Nanobody mutations against a TusE/DsrC/DsvC family sulfur relay protein

The target, a bacterial TusE/DsrC/DsvC family sulfur relay protein: MAIELDGQTIRTNHDGYVLDRDKWTPALAEVLARLDGIELTEEHWQVILYLRDFYKEYGISPNVRVMLKHMREQWGDERVDRDHLYDLFPKGPAFQGTKYAGLPKPHACVDG

The starting nanobody, numbered sequentially along its chain: EVQLVESGGGLVQAGGSLRLSCVASGIITSLLWMAWYRQPPGNERDWVATIYREYLVYADSVKGRFTVSRDNAKNTLYLQMNSLEPEDTATYYCWDRNRRIWGQGTLVTVSS

Structure prediction before any mutation:
Amino acid sequence: MAIELDGQTIRTNHDGYVLDRDKWTPALAEVLARLDGIELTEEHWQVILYLRDFYKEYGISPNVRVMLKHMREQWGDERVDRDHLYDLFPKGPAFQGTKYAGLPKPHACVDG
Amino acid sequence: EVQLVESGGGLVQAGGSLRLSCVASGIITSLLWMAWYRQPPGNERDWVATIYREYLVYADSVKGRFTVSRDNAKNTLYLQMNSLEPEDTATYYCWDRNRRIWGQGTLVTVSS
Repeated sequence: MAIELDGQTIRTNHDGYVLDRDKWTPALAEVLARLDGIELTEEHWQVILYLRDFYKEYGISPNVRVMLKHMREQWGDERVDRDHLYDLFPKGPAFQGTKYAGLPKPHACVDG
Repeated sequence: EVQLVESGGGLVQAGGSLRLSCVASGIITSLLWMAWYRQPPGNERDWVATIYREYLVYADSVKGRFTVSRDNAKNTLYLQMNSLEPEDTATYYCWDRNRRIWGQGTLVTVSS
């Protein structure tokens, strides 16, 4: 798929994952989320930016359990559980989060 | 102990511009994850923009009009506000996400 954004053509695979990660911008994240019917809120951004930071540090994306542990440290325990992440990303926090973060599709041992 | 002090607020005519500053004092290694919020009179505090590492993200209501920047040498976060409208009238706060610290706020009043 090709996305025209800010005078650039940004290409994705058929699942919507960006092919050239160096072309990622916050505006691209918003376009990808809007194609899935999602309006990005502050909490979405905190997850998306955390995923980009984690990938830059470790070269992989965290699974949902690791993601929850980090968000609990940042948001407090009563604000973050598995249901909260799925409310933000209904088709899977790891799948949608990495897609909007412009990261490679995570290896799916269990589809969430 | 870290403190945040906002400045640069004031009375401005619609269509005008202001630049807000948020100076961090105390023992500081970096201003890695900072945000601007605003509280209109009689309303809840609303997210305006976030800077995280090299990433900048904005609420829809301010995109194209507001710009966040950071000067690490001066431990200062900036909010450049252009094309101001009466709806931008609020007390503006900076927020250090990692330290969970709010500034005291600076009042911006936009008159027609």

Every structure and every change in binding here is a prediction, not a measurement.

1. What do Y52I and E54Y, both in the binder's CDR2, do to the starting design? Result: The variant is predicted to bind more weakly. Y52 lies against the target's helical L49 and D53 and hydrogen-bonds to D53, while E54 forms a salt bridge with target K56. Isoleucine cannot make that hydrogen bond, nor tyrosine that salt bridge. The variant cannot be placed reliably, so its own contacts are unknown, and the starting design remains the incumbent.

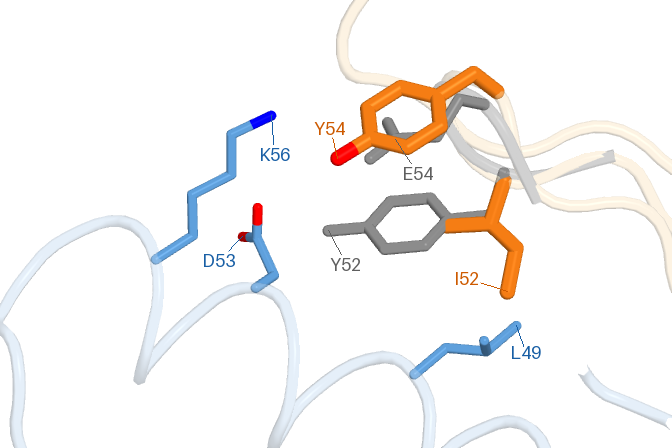
Y52I and E54Y overlaid on the starting pose near target L49, D53 and K56, with old side chains gray, new ones orange and target residues blue. The close-ups each come from a single predicted structure, whose polar contacts are dashed; a bond that most other predictions lack is treated as absent in the text.

2. How does Y52F fare alongside R100F in CDR3? Result: It comes out behind in the prediction. Phenylalanine keeps the ring at 52 but lacks the hydroxyl for bonding to target D53. At 100, it replaces a positive side chain that grazes target E73 through G76. The binding geometry is uncertain, and either mutation could be responsible.

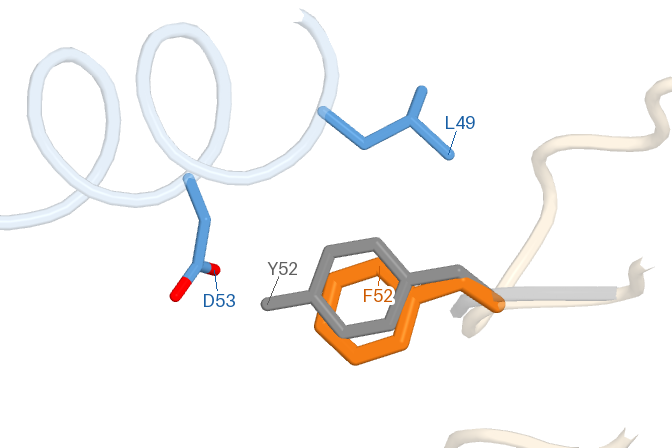
Y52F overlaid on the starting pose beside target L49 and D53.

3. What happens with W33L alone, in CDR1? Result: Binding is predicted to weaken. W33 rests against Q46 on a target helix, and with leucine the model finds no dependable placement. This lone mutation suggests that the broad indole ring supplies something a smaller aliphatic group cannot.

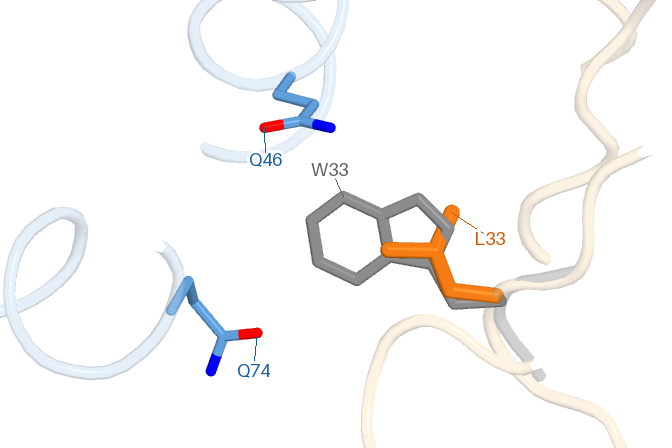
W33L overlaid on the starting pose near target Q46 and Q74.

4. How do the conservative mutations Y58F in CDR2 and R100K in CDR3 compare with the incumbent? Result: The variant is less likely to bind, by the model. Y58 only brushes target E30, and R100 the stretch from E73 to G76. Ring and charge are both preserved, yet the pose becomes unreliable, which such light contacts do not explain.

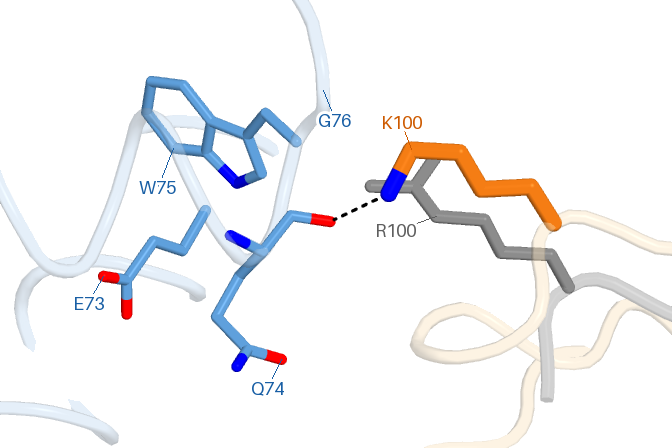
R100K with target E73, Q74, W75 and G76.

5. What is the effect of combining Y52H, E54M and R97Q? Result: Together they are predicted to impair binding. Histidine shortens the ring that reaches target L49 and D53, methionine removes the charge paired with target K56, and glutamine replaces the CDR3 arginine lying against target Q74. With no trustworthy pose, these effects cannot be separated.

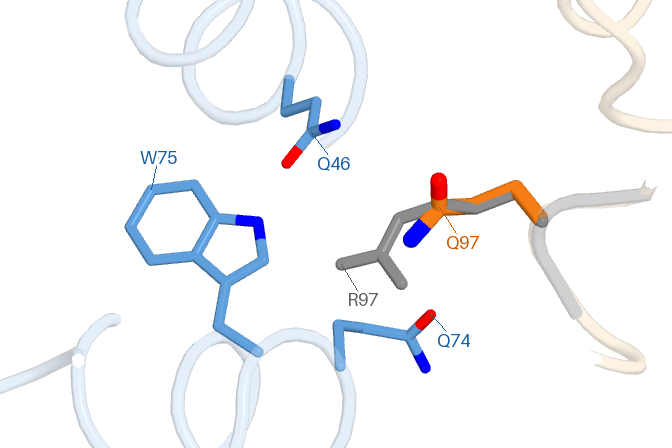
R97Q overlaid on the starting pose near target Q46, Q74 and W75.

6. What about Y55F in CDR2 with R97G? Result: The pair falls behind in the prediction. Y55 nestles against target W24, L49 and R52 and hydrogen-bonds to R52. Phenylalanine drops its hydroxyl, while glycine strips away the side chain facing target Q74. Either loss might matter, but the complex is too uncertain to tell.

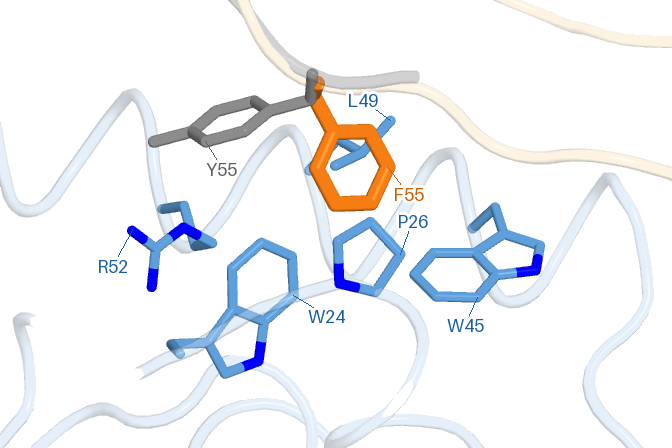
Y55F overlaid on the starting pose among target W24, P26, W45, L49 and R52.

7. How does CDR2 respond to Y55P, L56S and Y58F? Result: Weaker binding is predicted. L56 and Y58 only skim target P26 and E30, respectively, whereas Y55 is well engaged. Proline removes its aromatic surface and constrains the backbone, making it a plausible but unproven culprit. No reliable pose emerges.

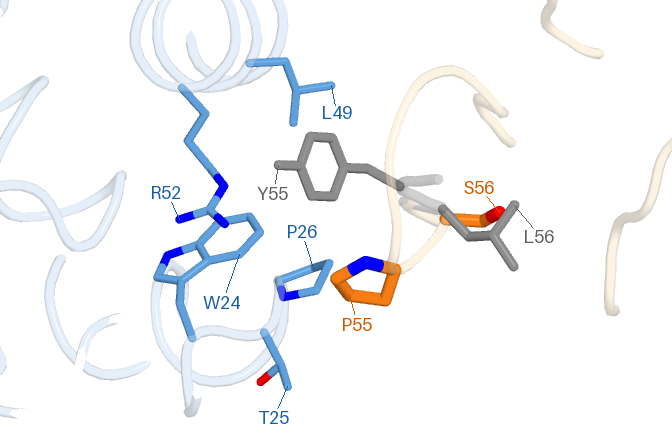
Y55P and L56S overlaid on the starting pose near target W24, T25, P26, L49 and R52.

8. What does R97T do on its own? Result: It is predicted to improve binding and becomes the incumbent. Where arginine leans on target Q74, threonine lightly touches both Q46 and Q74. The pose shifts, also bringing binder K63 near the like-charged target R34. The contacts offer no obvious gain, but a shorter, neutral residue may let the binder settle better.

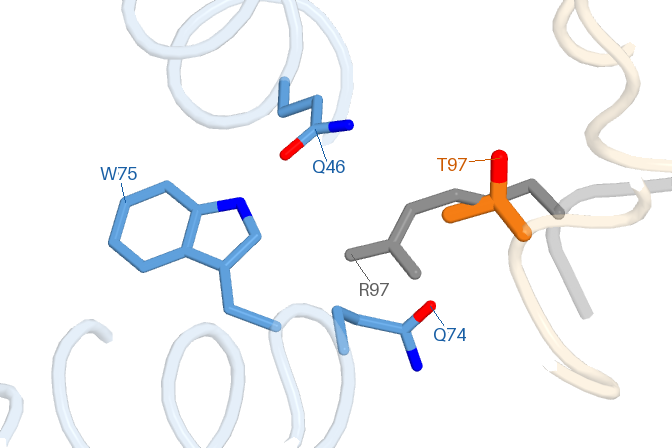
R97T with target Q46, Q74 and W75.

9. Next door in CDR3, what follows from N98G? Result: This variant is less likely to bind, by the model, so N98 stays. Asparagine grazes target Q74, while glycine has no persistent contact. Losing that touch may matter, or glycine may make the loop too flexible.

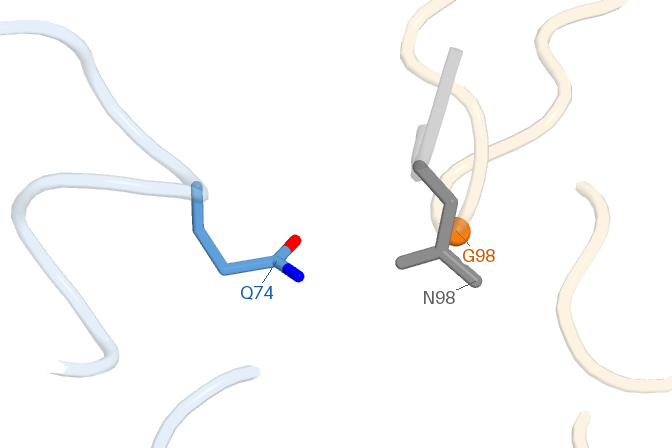
N98G beside target Q74.

10. How do L32N in CDR1 and T97L perform together? Result: The variant comes out far ahead in the prediction and is the new incumbent. Leucine at 97 sits against target Q46, which threonine only brushes. Position 32 makes no lasting target contact before or after, but its neighbor W33 gains a hydrogen bond to target E42 and packing with W45 and L49. Better seating of W33 may explain the gain, though neither mutation can be credited alone.

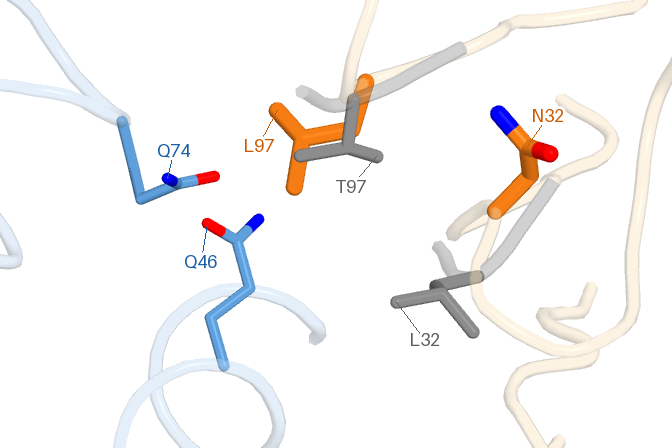
T97L and L32N, with target Q46 and Q74.

11. What comes of Y52T, L56M and L97Q? Result: The variant is predicted to bind more tightly, and all three mutations carry forward. Q97 hydrogen-bonds to target Q46 and Q74 and lies against Q74, using an amide that leucine lacks. T52 gives up tyrosine's bond to target D53 and only grazes L49, while M56, like leucine, skims target P26.

Binder W33 now bonds to D53 instead of E42, perhaps using room left by tyrosine, and loses touch with target W45. Binder E54 regains its salt bridge to K56, Y55 adds contact with P26, and W47 leaves target T41. R97Q was part of the losing variant 5, so the value of glutamine here may depend on the surrounding residues.

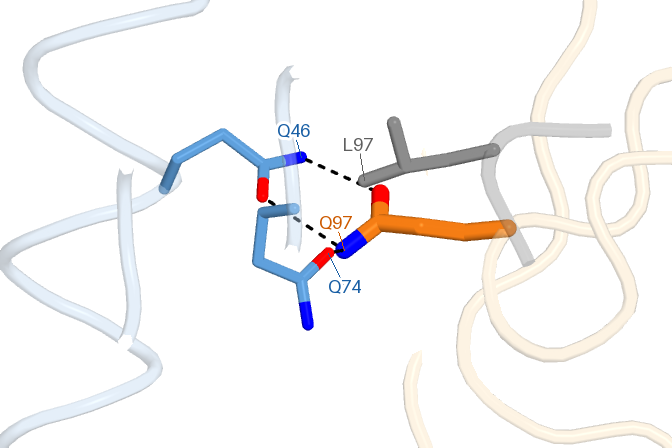
L97Q with target Q46 and Q74.

12. Where do E54G and R100S leave the design? Result: Far behind the incumbent in the prediction. E54 pairs with target K56, and R100 by now hydrogen-bonds to the backbone of target E73 and Q74. Glycine has no charge and serine little reach, so both anchors are probably lost, although the model cannot settle on a pose.

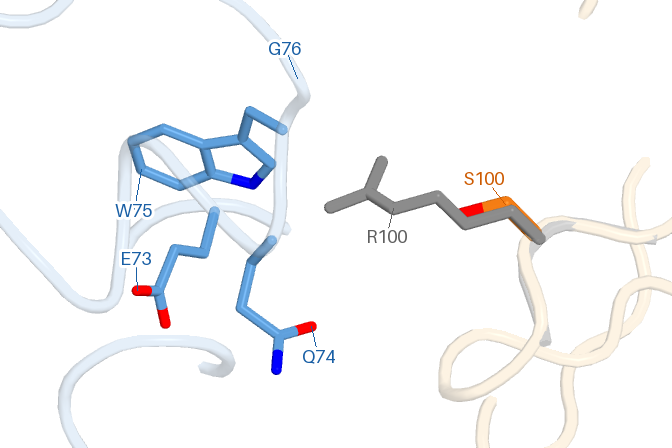
R100S overlaid on the incumbent's pose near target E73, Q74, W75 and G76.

13. What is the outcome of W33M, V57L and Q97K? Result: They are predicted to impair binding severely. Methionine cannot reproduce W33's hydrogen bond to target D53. Leucine may crowd the spot where CDR2's V57 fits against target P26, W45 and L49, and lysine replaces the amide bonded to target Q46 and Q74 with a charge. These remain possibilities, since the variant's placement is uncertain.

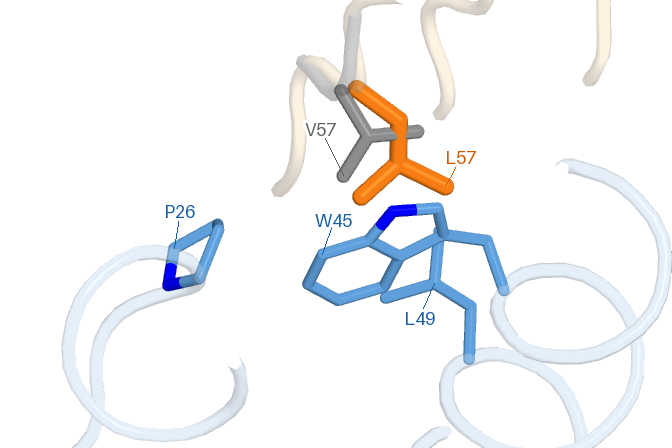
V57L overlaid on the incumbent's pose among target P26, W45 and L49.

14. How do W33Y and E54D, which keep an aromatic ring and a negative charge, fare? Result: The variant is much less likely to bind, by the model, and has no dependable pose. W33 contacts target L49 and bonds to D53, but tyrosine would put its hydrogen-bond donor elsewhere. Aspartate has less reach toward target K56. Geometry may count as much as chemical class at one or both positions.

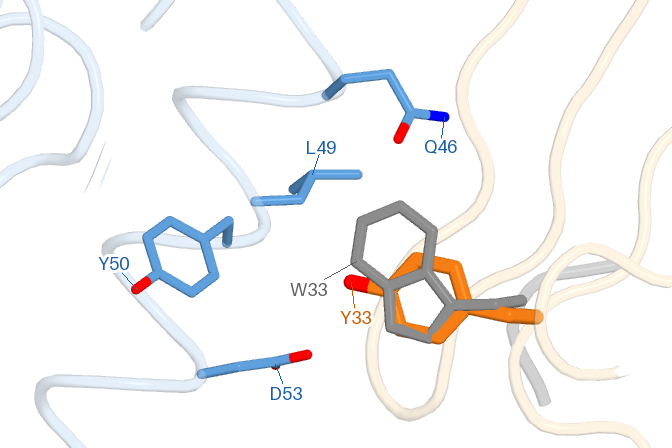
W33Y overlaid on the incumbent's pose near target Q46, L49, Y50 and D53.

15. What do T52S and Y55M change? Result: The variant is predicted to bind much more weakly. Serine grazes target L49 as threonine does. M55 keeps contact with target W24, P26 and L49, but loses both the packing and the hydrogen bond with R52. Binder E54 also comes near the like-charged target D53, and R100 loses its bond to the E73 backbone. A flexible chain at 55 may brace the interface less well than a ring, though T52S could contribute.

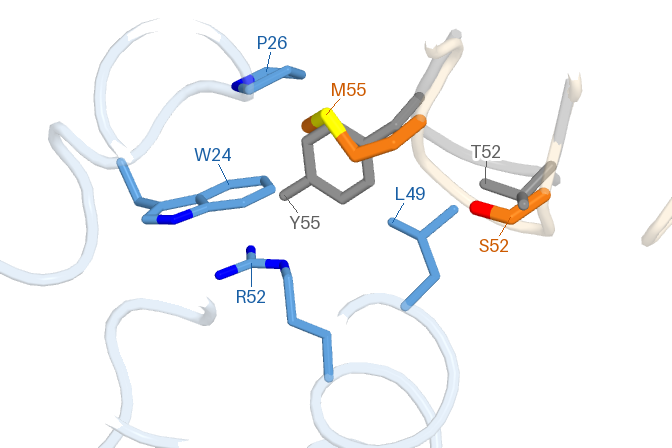
Y55M and T52S with target W24, P26, L49 and R52.

16. What happens when T52I accompanies Q97E? Result: Predicted binding drops sharply, and the pose is uncertain. Isoleucine adds bulk where threonine just reaches target L49. Glutamate keeps glutamine's shape but cannot donate hydrogen bonds to target Q46 or Q74, and it brings negative charge to an already acidic face. Either could account for the drop.

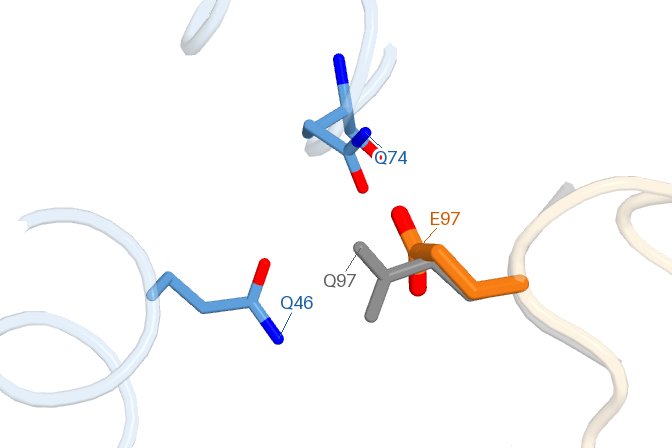
Q97E overlaid on the incumbent's pose beside target Q46 and Q74.

17. How does the pair Y55W and M56V compare? Result: It comes out ahead in the prediction and becomes the incumbent. W55 keeps target W24, P26 and L49 and adds the loop residue T25, while giving up R52. V56 skims P26 as methionine does. Methionine at 55 also lost R52, so the broad, rigid ring may be what compensates here, although M56V is not tested separately.

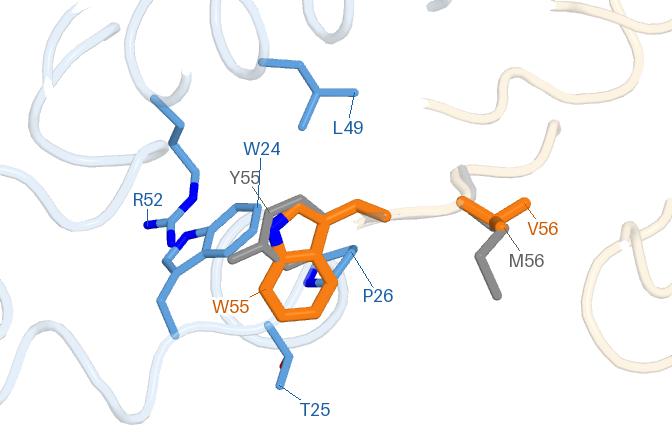
Y55W and M56V with target W24, T25, P26, L49 and R52.

Variant 17 is the best overall. It carries L32N, Y52T, Y55W, L56V and R97Q, has a confidently modelled interface, and is predicted to bind far more tightly than the start.

Its sequence: EVQLVESGGGLVQAGGSLRLSCVASGIITSLNWMAWYRQPPGNERDWVATITREWVVYADSVKGRFTVSRDNAKNTLYLQMNSLEPEDTATYYCWDQNRRIWGQGTLVTVSS

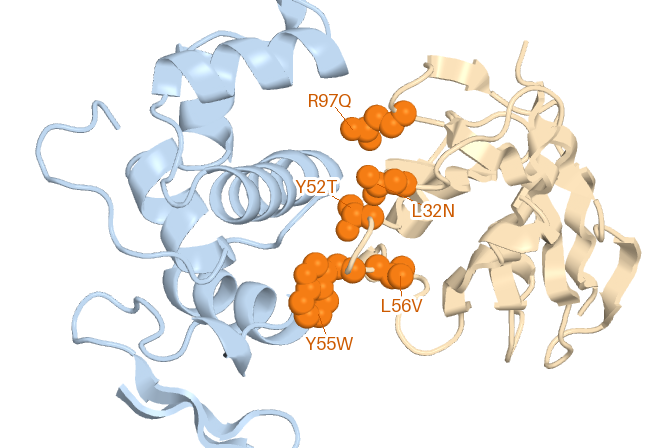
The final complex, with the target pale blue, the binder pale orange and the side chains that differ from the start shown as orange spheres.

The predictions favor a binder that covers the target's hydrophobic patch of W24, P26, W45 and L49. That means a large aromatic ring at binder position 55, a compact valine at 57, and tryptophan at 33, which lies against L49 and hydrogen-bonds to D53. Threonine serves at 52 in this arrangement. Framework residues Y37 and W47 meet target E42, with W47 also touching W45, and binder K63 pairs with target E30, though none of these was mutated.

Around that patch, the predictions favor matched polar partners: glutamate at 54 for target K56, a neutral amide at 97 for Q46 and Q74, and arginine at 100 for the backbone of E73 and Q74. They argue against shrinking W33, putting glycine at 98, losing the ring at 55, placing a charge at 97, or replacing E54 or R100. Most of these cautions rest on combined mutations, and only W33L, R97T and N98G were tested alone.